# Redesigning a minibinder against NrdH-redoxin

NrdH-redoxin is a small bacterial redox protein. The site considered here is a mostly helical surface with a few adjoining loop residues, and its partner was a 75-residue helical minibinder.

Target sequence: MTEVVVYSSNMCGPCEMVKGYLKLNNVNFVEKNVTTDQKGRSELTEQGFDSTPVAMIGDQWISGFDVKEIDAAIALVRQTE

Starting binder: QNSLSKKILKEKLQEFEDFKKYMSKKSKNKSFVYYHLDVFAEAIISVYEKADSEKEFLEKAEKLRKVYIDILKNQ

Modelled complex:
Amino acid sequence: MTEVVVYSSNMCGPCEMVKGYLKLNNVNFVEKNVTTDQKGRSELTEQGFDSTPVAMIGDQWISGFDVKEIDAAIALVRQTE
Amino acid sequence: QNSLSKKILKEKLQEFEDFKKYMSKKSKNKSFVYYHLDVFAEAIISVYEKADSEKEFLEKAEKLRKVYIDILKNQ
């Protein structure tokens, strides 16, 4: 099972776009809302990110809603499953 | 290369402005529609800047439109 986590926050349009895009591509994910989840926030900052969204797709960390990078990460994890 | 016609980008963005007007008349939460459309427009620009062809741009822009509609349906 490939691990996919979306770090999101309240009032974050780009976060909704990442989640919606993953759903469109039939990618299951766990959401960690850093507005209400301080542990999730710490996880994000420890990886060096200071904004949301951030998608962890397998071992790829993608900041922002970046369709090209998200597509590449999805393709990579699917070829190794 | 970023030699894609700016006309195609402008046309797609105009479609979303027209769509915004339509959806705001249908939506109970007009500020939600307007907020997400602005985010969506930024996403379209990003796809335009990184696309290798007009075909790729149009295909990904249509995917983004579907995402936007789905977000509005689930509000």
């Amino acid at each position: 099972m490939t691990e996919v986590v979306v770090y999101s926050s309240n009032m974050c349009g780009p976060c909704e776009m990442v989640k919606g895009y993953l759903k469109l591509n039939n990618v299951n994910f766990v959401e960690k809302n850093v507005t209400t989840d301080q542990k999730g926030r710490s996880e994000l900052t420890e990886q060096g990110f200071d904004s949301t969204p951030v998608a962890m797709i397998g071992d790829q960390w993608i900041s922002g809603f970046d369709v090209k990078e998200i597509d590449a990460a999805i393709a990579l994890v699917r070829q190794t499953e | 290369q970023n030699s894609l016609s700016k006309k195609i980008l402008k046309e797609k963005l105009q479609e979303f402005e027209d769509f915004k007007k339509y959806m705001s008349k249908k939506s109970k939460n007009k500020s939600f529609v307007y907020y997400h459309l602005d985010v969506f427009a930024e996403a379209i620009i990003s796809v335009y800047e990184k696309a290798d062809s007009e075909k790729e741009f149009l295909e990904k822009a249509e995917k983004l439109r579907k995402v936007y509609i789905d977000i509005l349906k689930n509000q």

Binder helix 2 initially ran from target Gly13, Pro14 and Met17 to target Phe65 through Lys68. Binder helix 3 covered target residues between Glu16 and Leu24 and reached target Phe65 and Asp71.

All structures and binding effects here were computed, not measured. Each mutant was made from, and compared with, the working design, the best one up to that point.

## Val39Trp/Val47Trp/Leu64Val/Ile71Asn

Computed binding went down sharply with these replacements. Binder Val39 had rested on target Pro14, binder Val47 on target Val67, binder Leu64 on target Tyr21 and Phe65, and binder Ile71 on target Glu16 and Met17. The mutant could not be placed reliably, perhaps because so much nonpolar packing changed at once.

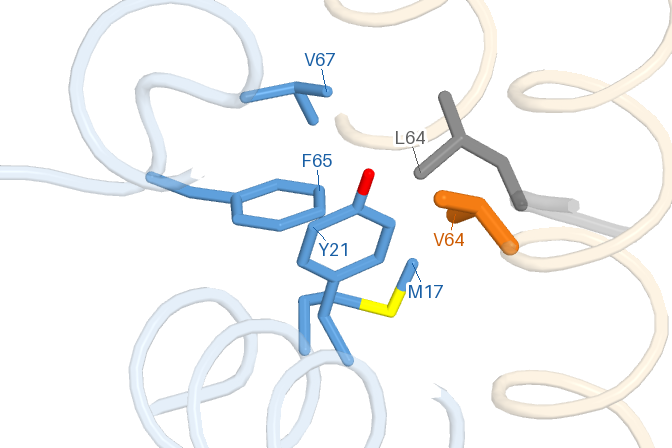
Leu64Val near target Met17, Tyr21, Phe65 and Val67, with the old side chain gray, the new one orange and target residues blue. These views use one predicted model apiece and draw its polar contacts as dashes; the discussion ignores those that don't recur across predictions.

## Lys66Ile

Lys66Ile was computed to be favorable and entered the working design. The lysine had made no consistent target contact, whereas isoleucine grazed target Leu24, possibly extending the nonpolar edge of the interface.

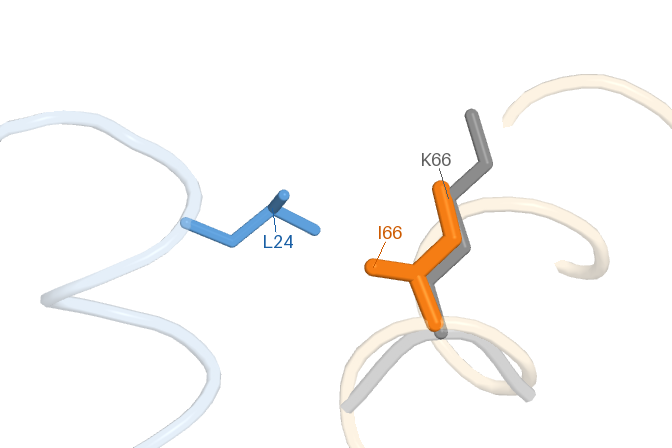
Lys66Ile beside target Leu24.

## Val39Leu/Val47Ala/Lys60Arg

This combination was computed to be strongly unfavorable. The binder's valines had covered target Gly13, Pro14 and Val67, while its Lys60 formed a salt bridge with target Asp71. No dependable complex emerged to show which replacement mattered.

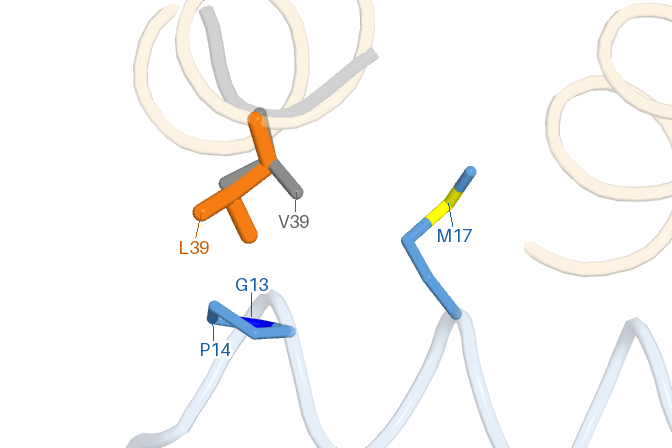
Val39Leu, overlaid on the earlier pose, near target Gly13, Pro14 and Met17.

## Ser24Leu/His36Tyr/Ala41Ser/Lys60Arg

Computed binding went up, and all four replacements were carried forward. Binder Tyr36 kept the histidine's contact with target Gly13 and added target Glu16. Binder Arg60 preserved the salt bridge to target Asp71 while also lying against target Val67, Lys68 and Asp71. Binder positions 24 and 41 had no regular target contact before or after. The broader side chains at 36 and 60 may have helped, but neither was tested alone.

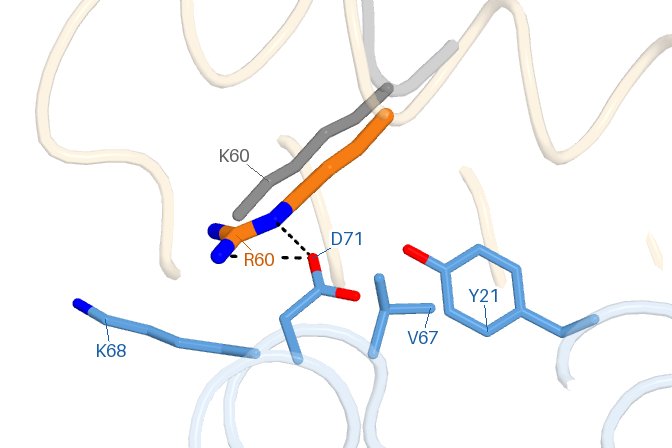
Lys60Arg among target Tyr21, Val67, Lys68 and Asp71.

## Tyr35Trp/Lys50Ala/Glu56Ile/Val67Leu

Together these sent computed binding far down, leaving the mutant's position uncertain. Binder Tyr35 had hydrogen-bonded to the backbone of target Gly13, and binder Val67 had sat against target Met17, Gly20, Tyr21 and Leu24. Binder Glu56 had only brushed target Lys68. One plausible cost lay at binder Lys50, since alanine cannot supply its salt bridge to target Asp66.

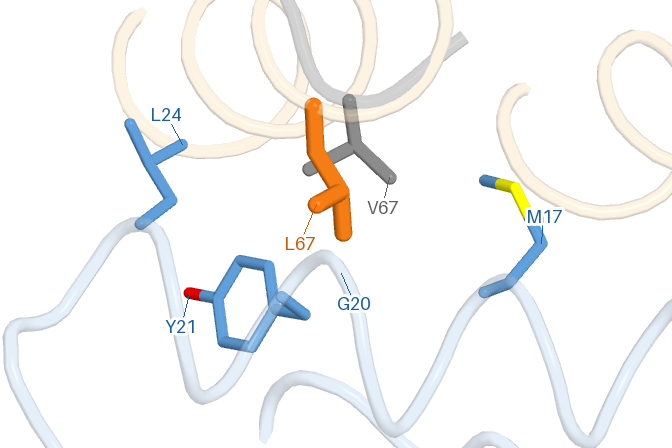
Val67Leu, superimposed on the earlier pose, facing target Met17, Gly20, Tyr21 and Leu24.

## Tyr36Arg/Phe40Val/Ala43Glu/Lys50Thr

This mutant was computed to be much less favorable and had no trustworthy bound arrangement. It removed the binder rings beside target Gly13, Glu16 and Met17, along with the lysine paired with target Asp66. It also put a charge where binder Ala43 had met target Phe65, a nonpolar neighbor. Any of these could have contributed.

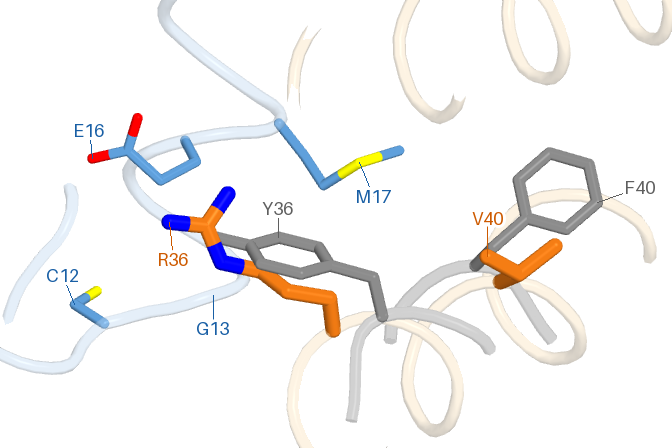
Tyr36Arg/Phe40Val near target Cys12, Gly13, Glu16 and Met17.

## Ala43His

With Ala43His alone, computed binding dropped steeply. The alanine's methyl group had fitted against target Phe65. The mutant's contacts were unresolved, but histidine was probably too large or too polar for that spot.

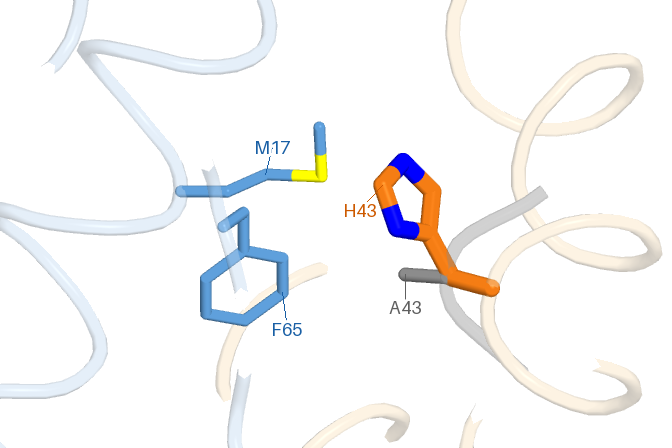
Ala43His beside target Met17 and Phe65.

## Lys50Ala/Asp52Trp/Arg60Ser/Val67Leu

The set was computed to be highly unfavorable. Binder Lys50, Asp52 and Arg60 had formed salt bridges with target Asp66, Lys68 and Asp71, respectively, and all became uncharged. That loss is a reasonable suspect, as is the larger leucine facing target Gly20, but the modelled complex was too uncertain to separate them.

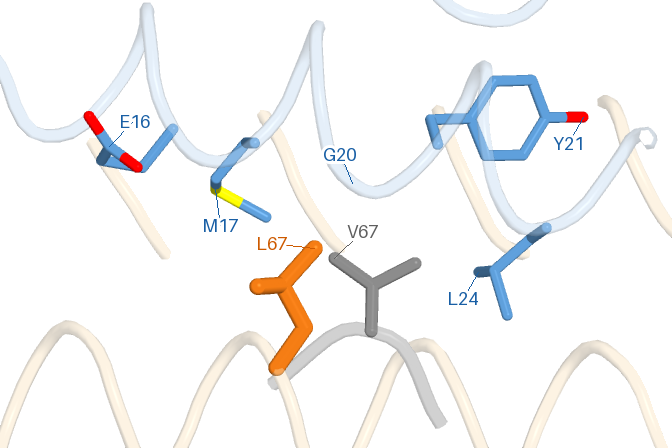
Val67Leu near target Glu16, Met17, Gly20, Tyr21 and Leu24.

## Phe40Met/Arg60Ile/Leu64Phe

Computed binding fell a long way, with no clear docking geometry. Binder Phe40 had touched target Met17 only lightly. Isoleucine could not reproduce binder Arg60's pairing with target Asp71, and phenylalanine may have been crowded where binder Leu64 had met target Phe65.

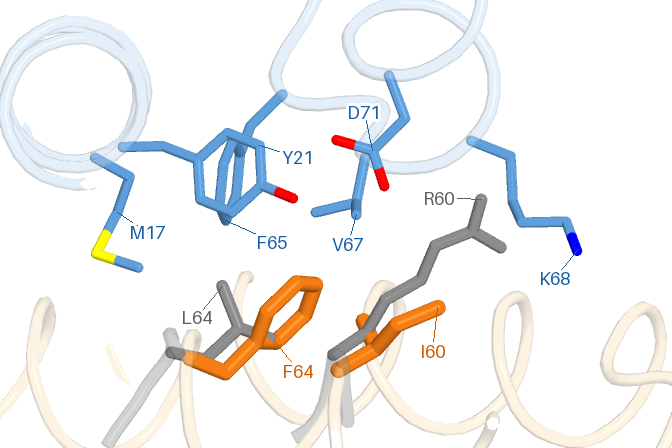
Arg60Ile/Leu64Phe with target Met17, Tyr21, Phe65, Val67, Lys68 and Asp71.

## Val39Leu

On its own, Val39Leu raised computed binding and was kept. Leucine lay against target Gly13, Pro14 and Met17, just as valine had. Meanwhile binder Tyr36 lost target Glu16 and binder Val67 lost target Met17, so the contacts do not explain the gain. Leu39 had also appeared in an unfavorable combination, which shows how a group can conceal a useful replacement.

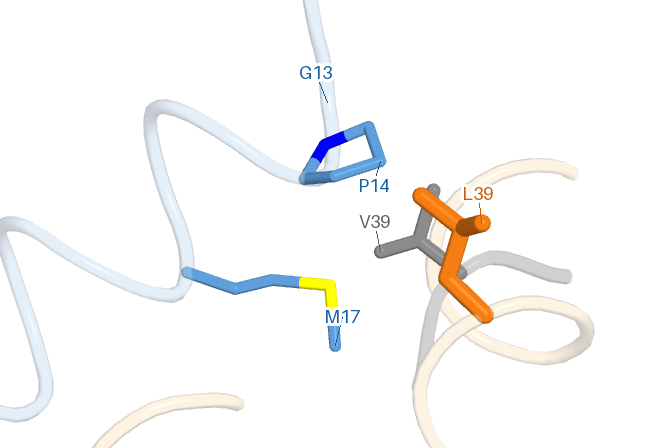
Val39Leu against target Gly13, Pro14 and Met17.

## Ile71Arg

Ile71Arg was computed to be very unfavorable. Isoleucine had leaned on target Glu16 and Met17. Although arginine might seem a natural partner for that glutamate, no credible pose resulted, suggesting that compact nonpolar packing mattered more here.

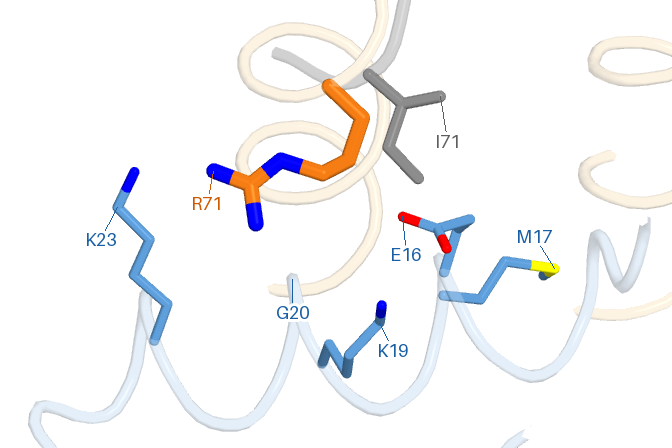
Ile71Arg, placed on the earlier pose, near target Glu16, Met17, Lys19, Gly20 and Lys23.

## Tyr35Trp

Computed binding went down markedly with Tyr35Trp. Tyrosine had rested on target Gly13 and hydrogen-bonded to its backbone. Tryptophan is bulkier and lacks the hydroxyl, so it may have spoiled both interactions, though its placement remained unclear.

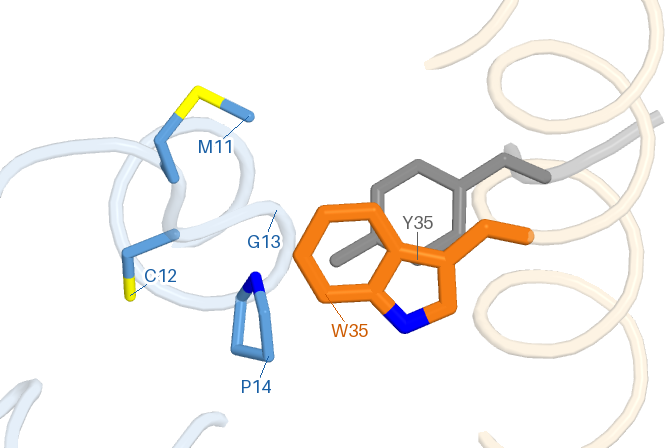
Tyr35Trp beside target Met11, Cys12, Gly13 and Pro14.

## Arg60Met/Lys63Val/Val67His

These replacements brought a large fall in computed binding and no well-defined complex. Methionine lacked the charge that paired binder Arg60 with target Asp71, and valine lacked a side-chain donor to match binder Lys63's hydrogen bond to target Asn25. Histidine also put a polar ring where the binder had met target Gly20, Tyr21 and Leu24. Their separate effects are unknown.

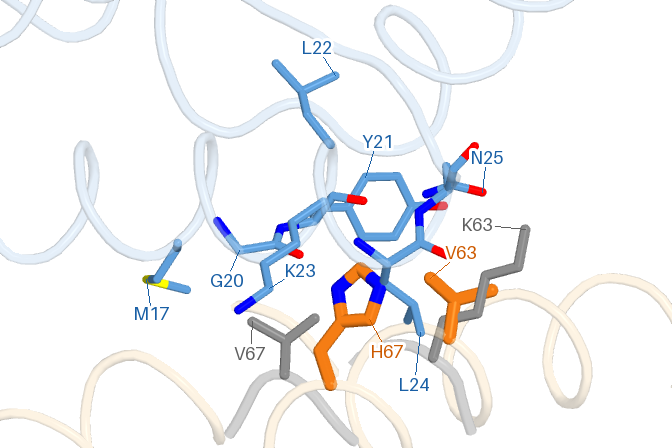
Lys63Val/Val67His, overlaid on the earlier pose, along target Met17 and Gly20 through Asn25.

## Asn2Pro

Asn2Pro was computed to be favorable and joined the working design. Neither residue, in a loop at the binder's N-terminus, had a lasting target contact. Proline may have stiffened that end, but the interface offers no explanation.

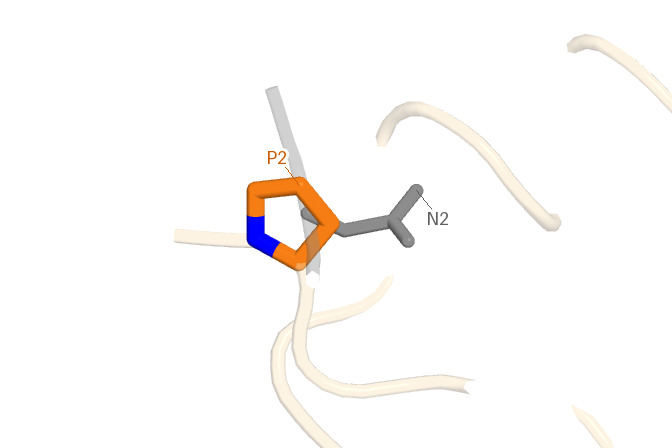
Asn2Pro, with no target residue near enough to draw.

## Tyr36Phe/Leu39Phe/Phe40Ser/Lys50Arg

Here computed binding declined greatly. Binder positions 36, 39 and 40 had together covered target Gly13, Pro14 and Met17, while binder Lys50 engaged target Asp66 and Lys68. Redistributing bulk along helix 2 may have upset the fit, although the new contacts could not be established.

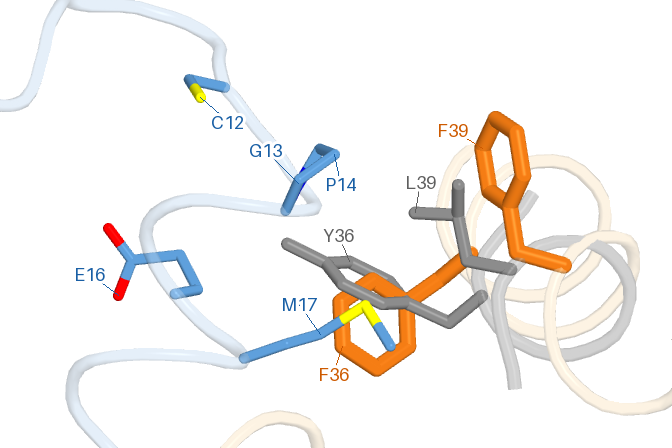
Tyr36Phe/Leu39Phe, set on the earlier pose, near target Cys12, Gly13, Pro14, Glu16 and Met17.

## Lys20Glu/Asp38Arg/Val47Thr

This trio moved computed binding up and was retained. Binder positions 20 and 38 had no persistent target partner in either design. Binder Thr47 touched target Val67 more lightly than valine had, while binder Leu64 gained contact with that same residue. The packing may have shifted usefully, but no single replacement can be credited.

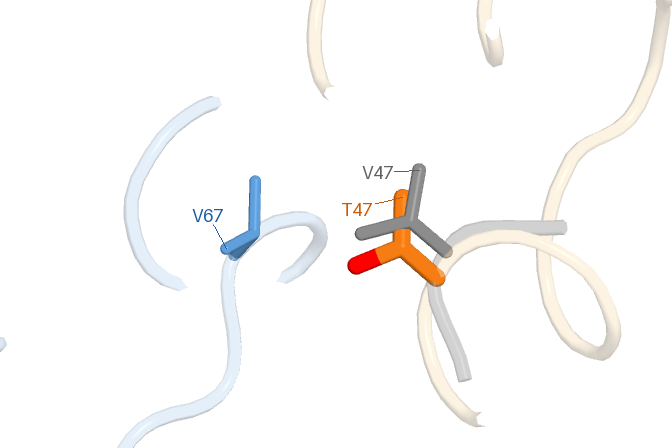
Val47Thr beside target Val67.

## Lys63Tyr

Lys63Tyr drove computed binding far down. Lysine had lain across target Tyr21 and Leu24 and hydrogen-bonded to target Asn25, a dual role suited to its flexible chain and polar tip. The mutant gave no reliable arrangement, perhaps because a rigid ring could not do both.

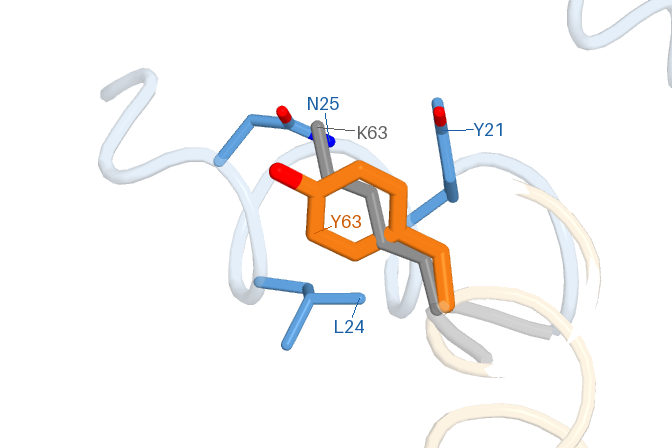
Lys63Tyr near target Tyr21, Leu24 and Asn25.

## Leu64Asp/Val67Ile/Ile71Leu

These helix 3 replacements were computed to be severely unfavorable, leaving the binding mode undetermined. Binder Leu64 had nestled against target Phe65 and Val67, where burying an aspartate would probably be costly. The milder replacements, facing the target helix from Glu16 to Leu24, may also have contributed.

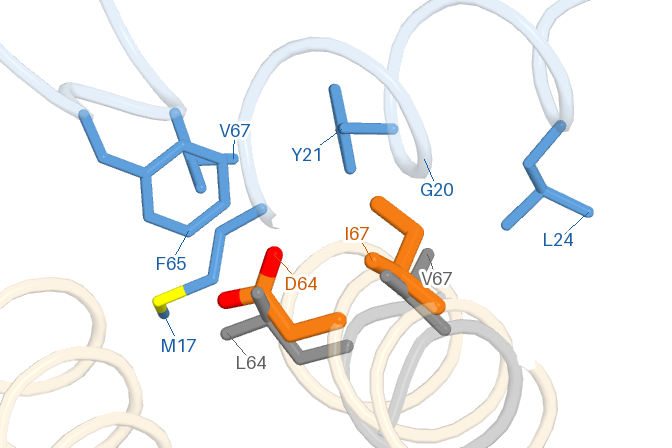
Leu64Asp/Val67Ile, mapped onto the earlier pose, with target Met17, Gly20, Tyr21, Leu24, Phe65 and Val67.

## Val67Phe

Computed binding went down heavily with Val67Phe. The ring kept valine's contacts with target Gly20, Tyr21 and Leu24 and added target Met17 and Phe65, while binder Glu56 gained a salt bridge to target Lys68. However, binder Lys63 and Ile66 lost target Leu24, and binder Ile71 lost target Glu16. The ring may have won its contacts by lifting its neighbors away.

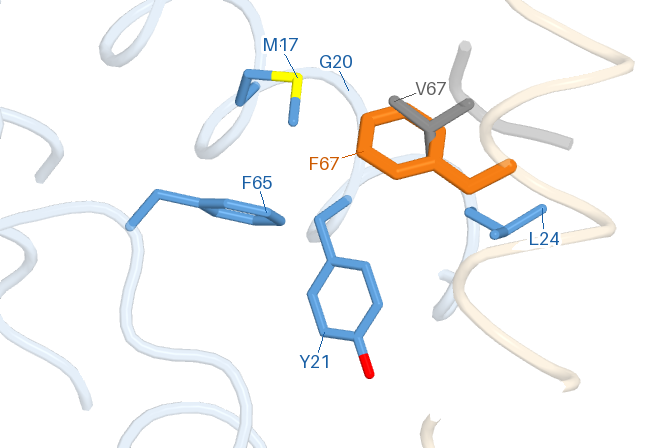
Val67Phe among target Met17, Gly20, Tyr21, Leu24 and Phe65.

## The resulting design

The best design overall came from the Lys20Glu/Asp38Arg/Val47Thr mutant. It also carried Asn2Pro, Ser24Leu, His36Tyr, Val39Leu, Ala41Ser, Lys60Arg and Lys66Ile, and its computed binding was far above that of the starting binder.

Final binder: QPSLSKKILKEKLQEFEDFEKYMLKKSKNKSFVYYYLRLFSEAIISTYEKADSEKEFLERAEKLRIVYIDILKNQ

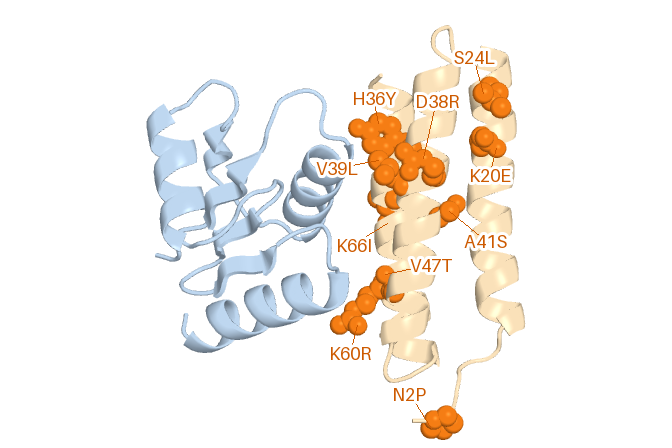
The final complex, with the target pale blue, the binder pale orange and side chains that differ from the start as orange spheres.

## What this target wants from a binder

The predictions favored a closely fitted nonpolar center. On binder helix 2, that meant tyrosines at 35 and 36 over target Gly13, with Tyr35 hydrogen-bonding to its backbone. Binder Leu39 and Phe40 covered the patch around target Pro14 and Met17, and a small Ala43 faced target Phe65. On helix 3 they favored aliphatic side chains: binder Leu64 against target Phe65 and Val67, binder Ile66 by target Leu24, a compact binder Val67 over target Gly20, and binder Ile71 on target Glu16 and Met17.

Around that center, the favored design supplied complementary polar groups. Binder Lys50, Asp52 and Arg60 paired with target Asp66, Lys68 and Asp71, although those binder positions were only changed in combinations. Binder Lys63 reached target Asn25.

The clearest predicted choices to avoid came from single replacements in the binder: tryptophan at 35, histidine at 43, tyrosine at 63, phenylalanine at 67 and arginine at 71. Modest growth from valine to leucine suited position 39, but the predictions otherwise mostly favored preserving the fit over adding bulk.